Tuning a nanobody against a bacterial pterin-4-alpha-carbinolamine dehydratase

A phenylalanine projecting from a helix was the most distinctive residue of this site on a putative bacterial pterin-4-alpha-carbinolamine dehydratase. Around it lay another phenylalanine, methionines, tryptophans and a rim of polar residues. The binder was a 126-residue nanobody. All structures and binding effects described here came from calculation, not experiment.

Target sequence: MSNTPEGWQQRDNALHREFDFADFSAAFAFMTRVAMLAERHGHHPDWSNSWNRVRISLCSHDAGGVVTQRDIDLAHDISALLDAAS

Starting nanobody: QVQLVESGGGLVQAGGSLRLSCAASGRTFSIYAMGWFRQAPGKEREIVGAILWRSGSTYYADSVRGRVTISRDYAQNTVYLQMNSLKPEDTAVYYCAALLEYYDSSGSSLRFIGYWGQGTQVTVSS

Predicted starting complex, target first:
């Protein structure tokens, strides 16, 4: 509800965020790290990537296609990857 | 399951060159991209560069631009990192990484799985 992670947009029963990077190598590094987080969480995003842009959508399909705490937790860890890069 | 096996690391003098390779093997898979990371002692693992698998397009981190070249052997599922004009600051463990793409059971959502190799040591002496 009002628990939408900073930087994410909740719409259509999912959390959404776009990430822009300087180039594909930076996008690749980010995507690789997110894929590892997803495996650790046992919870996998819906993705798209176009060059330097990564779009991520989080939704709990097994919960009837809504946002759950698992989506929120993964969203926080994904955002934390950006902080670690500074 | 996919395995990434790096080779080609070793000791080299400053100003020298070294070529790393990484072969991906395993069950049926669809490689989206491969790349190289490195981790120096006491530092976080950092990107070196990446290659989009189908097109062969390459991209490099600023810290290594102009000194490294990534290439691939599409048929052998192997990526290479050619390093030239090596400096002591390039001393690190170098890791191969791969992003494999697949679609979920519904067939409509694109997913990625990431793999790391075990790493190969590169030591550049002054």
């Amino acid at each position: 509800m009002s628990n939408t992670p900073e930087g994410w947009q909740q719409r259509d029963n999912a959390l959404h965020r776009e990430f822009d990077f300087a180039d594909f190598s930076a996008a690749f590094a980010f995507m690789t790290r997110v894929a590892m987080l997803a495996e650790r969480h046992g919870h996998h995003p819906d993705w798209s990537n176009s060059w330097n842009r990564v779009r991520i959508s989080l939704c709990s399909h097994d919960a009837g296609g809504v946002v759950t705490q698992r989506d929120i937790d993964l969203a926080h860890d994904i955002s934390a990857l950006l902080d670690a890069a500074s | 399951q996919v395995q990434l096996v790096e080779s080609g690391g070793g000791l080299v003098q400053a100003g020298g060159s070294l070529r790393l390779s990484c072969a991906a093997s395993g069950r049926t898979f669809s490689i989206y991209a491969m790349g190289w990371f490195r981790q120096a002692p006491g530092k976080e693992r950092e990107i070196v560069g990446a290659i989009l698998w189908r097109s062969g397009s390459t991209y490099y981190a600023d810290s290594v631009r102009g000194r490294v070249t990534i290439s691939r052997d599409y048929a052998q599922n192997t990526v290479y990192l050619q390093m030239n004009s090596l400096k002591p600051e390039d001393t690190a463990v170098y890791y191969c990484a791969a992003l494999l793409e697949y679609y979920d059971s519904s067939g409509s959502s694109l997913r990625f799985i990431g793999y790391w190799g075990q790493g190969t040591q590169v030591t550049v002496s002054s």

Numbering runs sequentially along each chain, without an antibody scheme. That central phenylalanine was the target's F28, surrounded at the start by binder residues A33, F37, I47, A50, A97 and L99. Each trial altered the running best, initially the starting nanobody, and was compared with it.

The first trial was Y32N in CDR1, where the tyrosine lay against the target's F24 and N49 and hydrogen-bonded to N49. Predicted affinity was far lower, and the edit was dropped. The model could not place the variant reliably. Asparagine can also hydrogen-bond, but it probably lacked the ring's reach and packing surface.

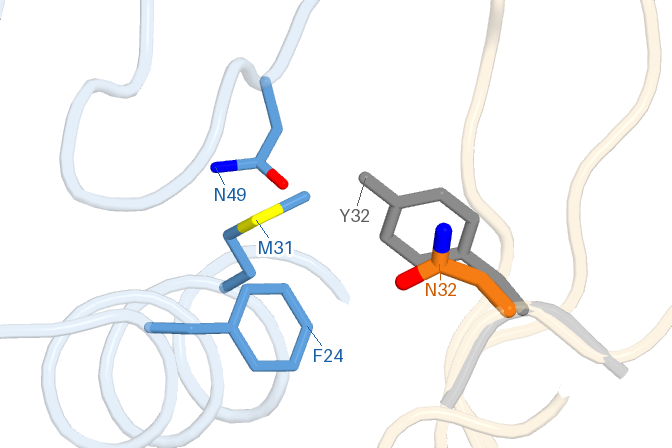
Y32N near target F24, M31 and N49, with the old side chain gray, the new one orange and target residues blue. Dashes in these pictures mark polar contacts in a single prediction; the description keeps to bonds found in a majority of the models.

Trial 2 combined L52M in CDR2 with S109R in CDR3. The leucine rested on the target's F24, and the serine hydrogen-bonded to its D46. The pair outperformed the start in silico and became the running best. M52 kept the F24 contact, while R109 lay along target D46 and H61 and hydrogen-bonded to H61. Arginine's reach and positive charge plausibly suited this spot beside an aspartate, though this trial alone could not divide the credit.

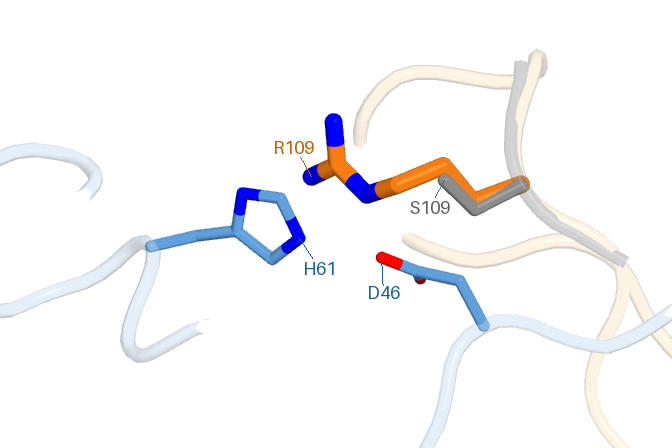
S109R with target D46 and H61.

Trial 3 made A50K in CDR2, where the alanine sat against the target's F24 and F28. The edit was predicted to be severely deleterious and was discarded. No dependable complex emerged. A long, charged side chain probably found neither room nor a partner beside those rings.

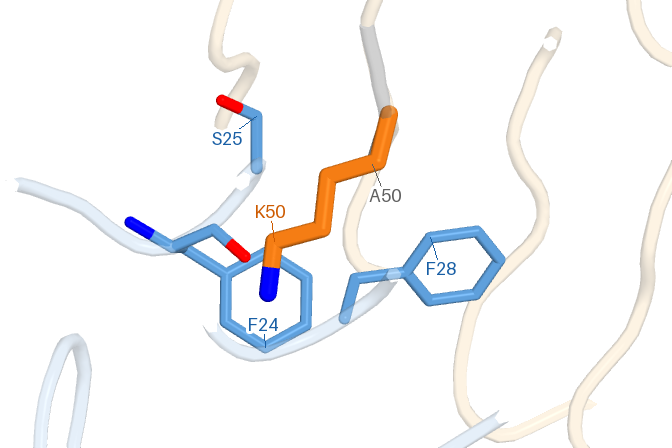
A50K laid onto the earlier design's pose, with target F24, S25 and F28.

In trial 4, Y59A replaced a CDR2 tyrosine that contacted the target's F24, S25 and W51. By the model, the variant was more likely to bind, and it became the running best. A59 kept those neighbors and added D23. The binder's M52 and S57 now met target W51, while its Y32 came off F24. Removing the bulky ring seemingly let CDR2 settle closer to the tryptophan.

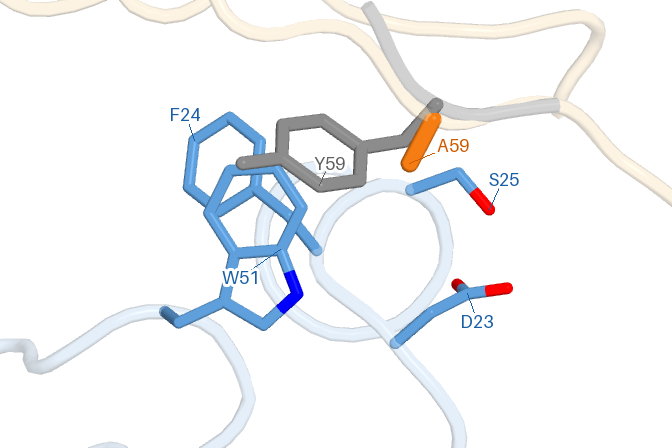
Y59A with target D23, F24, S25 and W51.

Trial 5 was T58I, at a CDR2 threonine that only grazed the target's W51. It was predicted to be neutral, so the running best stood. Isoleucine made equally little contact, which suggested that extra hydrophobic surface had nothing to cover here.

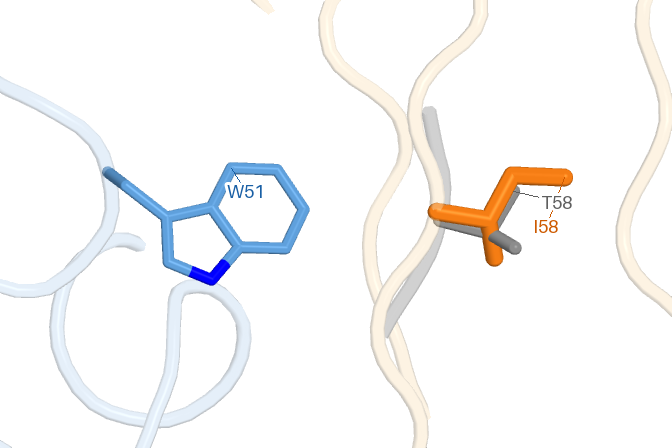
T58I with target W51.

Trial 6 introduced G114P in CDR3, where the glycine just brushed the target's A35 and M36. Predicted affinity was higher, and the edit was carried forward. Proline nestled against A35, M36 and E39. Its ring likely filled space along the helix that glycine had left empty, and it may also have stiffened the loop.

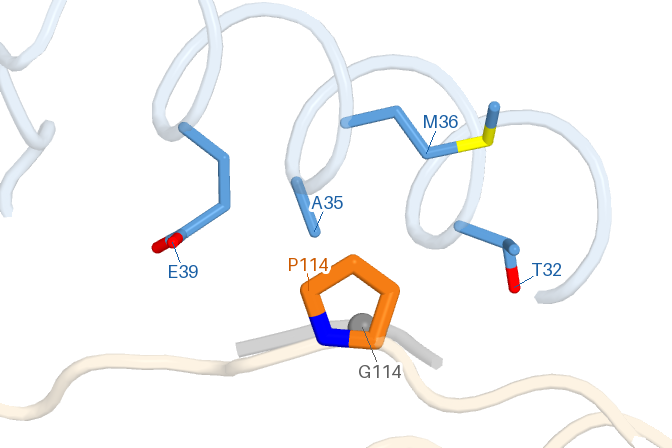
G114P with target T32, A35, M36 and E39.

Trial 7 made A50L, replacing the alanine beside the target's F24 and F28. This variant underperformed badly in silico and was set aside, with no trustworthy binding geometry. Since both lysine and hydrophobic leucine had fared poorly, size was the likeliest shared problem.

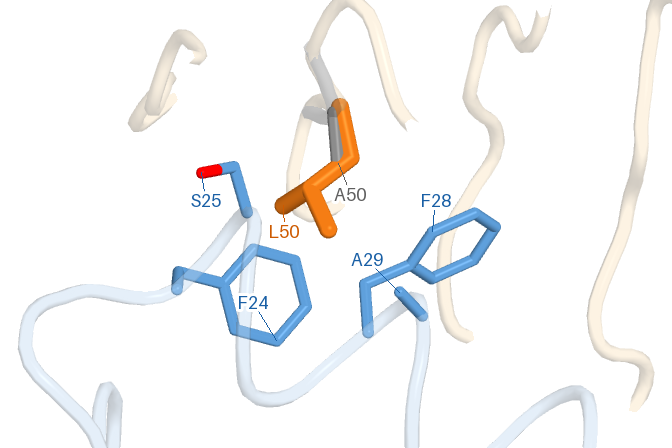
A50L laid onto the earlier design's pose, with target F24, S25, F28 and A29.

Trial 8 was L99F, at a CDR3 leucine touching the target's F28, M31 and T32. The edit was predicted to be very harmful and was not kept. Phenylalanine retained those contacts and reached A35 and W47, and binder Y32 gained a hydrogen bond to the backbone of target N49. However, binder P114 left target M36 and E39, and binder R45 lost its backbone hydrogen bond to target R33. The larger ring may have wedged the surfaces apart, gaining local contacts at its neighbors' expense.

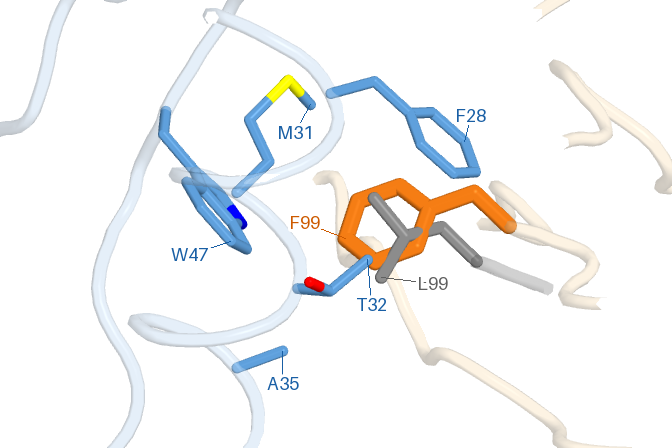
L99F with target F28, M31, T32, A35 and W47.

In trial 9, L110V shortened a CDR3 leucine that by then only skimmed the target's P45, D46 and W47. Predicted affinity was about the same, and leucine stayed. Valine lightly touched P45 and W47, while binder R109 traded its hydrogen bond to target H61 for a salt bridge with D46. Side chain 110 appeared to contribute little, and the arginine's two arrangements seemed comparable.

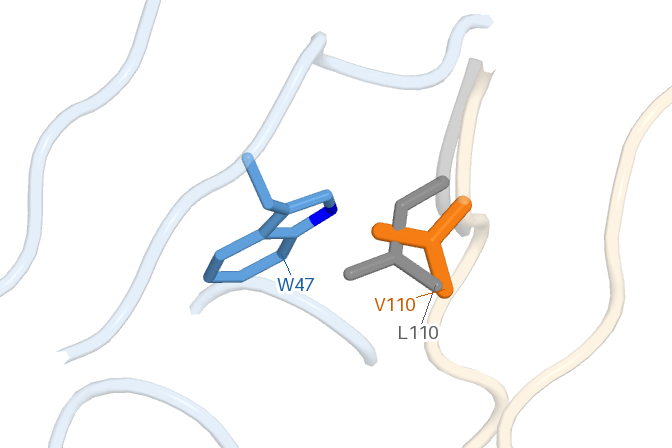
L110V with target W47.

Trial 10 made G35T in CDR1, at a glycine in faint contact with the target's F28. The model rated the variant much less likely to bind, and it was rejected. Its position on the target was uncertain. Glycine's lack of a side chain probably left room for F28, so sparse contact did not make the position free to change.

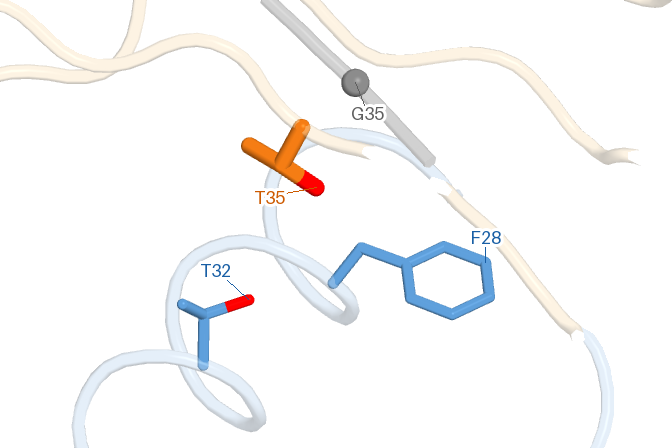
G35T with target F28 and T32.

Trial 11 paired A33I in CDR1 with L110I. The alanine touched the target's F24 and F28, while the leucine skimmed P45, D46 and W47. Together they were predicted to be strongly deleterious, and neither was kept. I33 still met both rings, I110 remained marginal, and binder Y32 gained a hydrogen bond to the target's N49 backbone. But binder A97 lost target F28, M52 lost W51, and A59 lost D23. Crowding at 33 was the likelier cause, given that 110 had tolerated valine, although neither edit was tested alone.

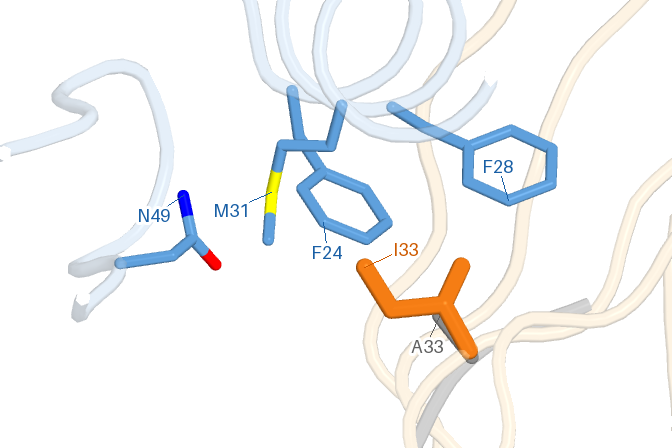
A33I with target F24, F28, M31 and N49.

Trial 12 was the reversion M52L, at a methionine now lying on the target's F24 and W51. It performed on a par with the running best in silico, and methionine was retained. Leucine covered the same rings, though binder R45 lost its backbone hydrogen bond to target R33. Either hydrophobic residue seemed adequate, hinting that S109R had supplied the gain in trial 2, albeit in a different background.

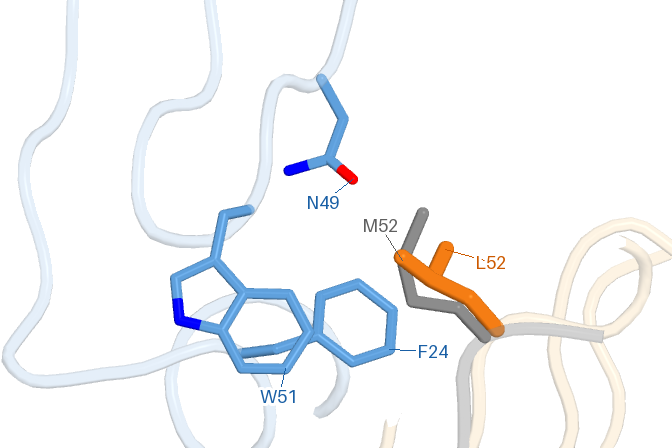
M52L with target F24, N49 and W51.

Trial 13 combined M52Q and A59V. The methionine contacted the target's F24 and W51, and the alanine its D23, F24, S25 and W51. Predicted affinity fell sharply, and both edits were dropped. Q52 kept the same neighbors, while V59 lost only F24, so the contacts explained little. A polar amide against aromatic rings, a branched side chain in a close fit, or both could have been responsible.

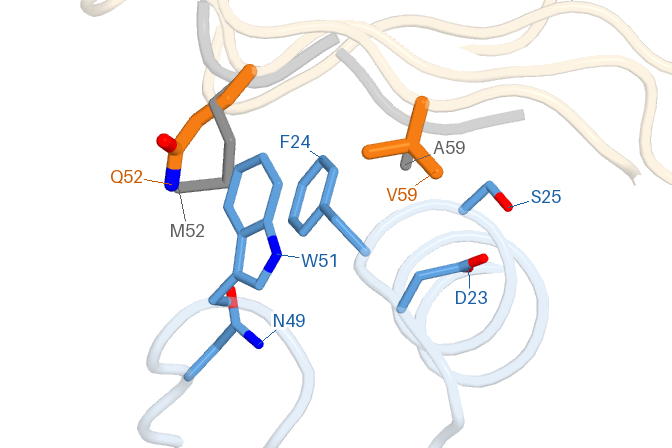
M52Q and A59V with target D23, F24, S25, N49 and W51.

Trial 14 made S57G, at a CDR2 serine resting on the target's W51. The edit was predicted to be harmless but brought no gain, so it was not adopted. Glycine scarcely reached W51, and binder A59 also lost contact with it. Those peripheral contacts apparently mattered little.

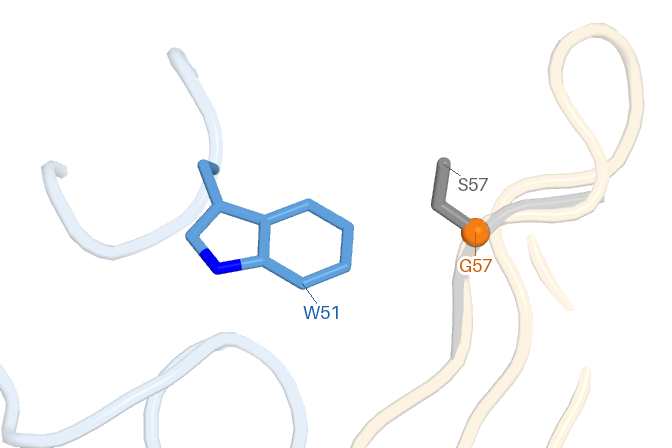
S57G with target W51.

In trial 15, R111K changed a CDR3 arginine that leaned on the target's H44. By the model, binding was about as likely as before, and arginine stayed. Lysine leaned on H44 too, presumably because it offered a similarly long, positive side chain.

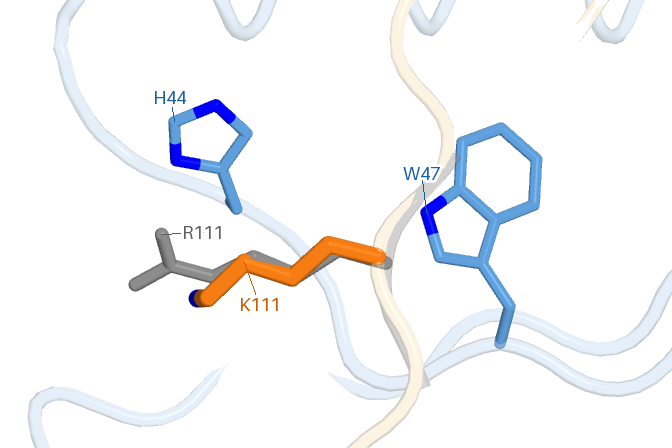
R111K with target H44 and W47.

Trial 16 was T58N, at the threonine grazing the target's W51. Predicted affinity was essentially unchanged, and the running best stood. Asparagine also hardly touched W51. With threonine, isoleucine and asparagine all comparable, the position seemed to lie outside the working interface.

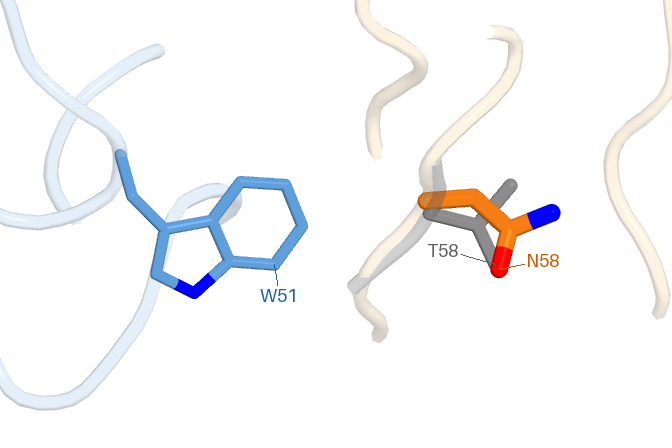
T58N with target W51.

The overall best was the design from trial 6, carrying L52M, Y59A, S109R and G114P. It far outperformed the start in silico, and its interface was predicted with confidence.

Final nanobody: QVQLVESGGGLVQAGGSLRLSCAASGRTFSIYAMGWFRQAPGKEREIVGAIMWRSGSTAYADSVRGRVTISRDYAQNTVYLQMNSLKPEDTAVYYCAALLEYYDSSGSRLRFIPYWGQGTQVTVSS

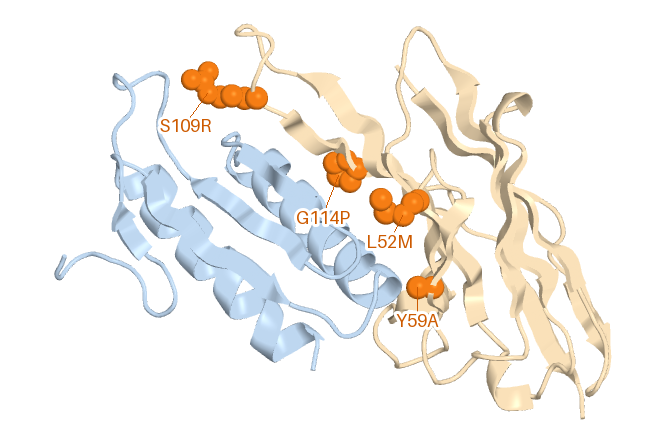
The whole final complex, with the target pale blue, the binder pale orange and side chains that differ from the start as orange spheres.

The predictions favored a binder that left room for the target's F24 and F28, with small residues at binder positions 33, 35 and 50 and leucine rather than phenylalanine at 99. Binder F37, I47, F112 and W116 completed the hydrophobic contact with the target's helical face, though none was varied. Around that core, the model preferred tyrosine at binder position 32 to reach target N49, methionine or leucine at 52 against F24 and W51, alanine at 59, proline at 114 against A35, M36 and E39, and probably arginine at 109 beside D46 and H61. Binder positions 57, 58, 110 and 111 tolerated the single edits tried. The main things to avoid, by these predictions, were added bulk or charge against the two phenylalanines and the loss of the binder's Y32.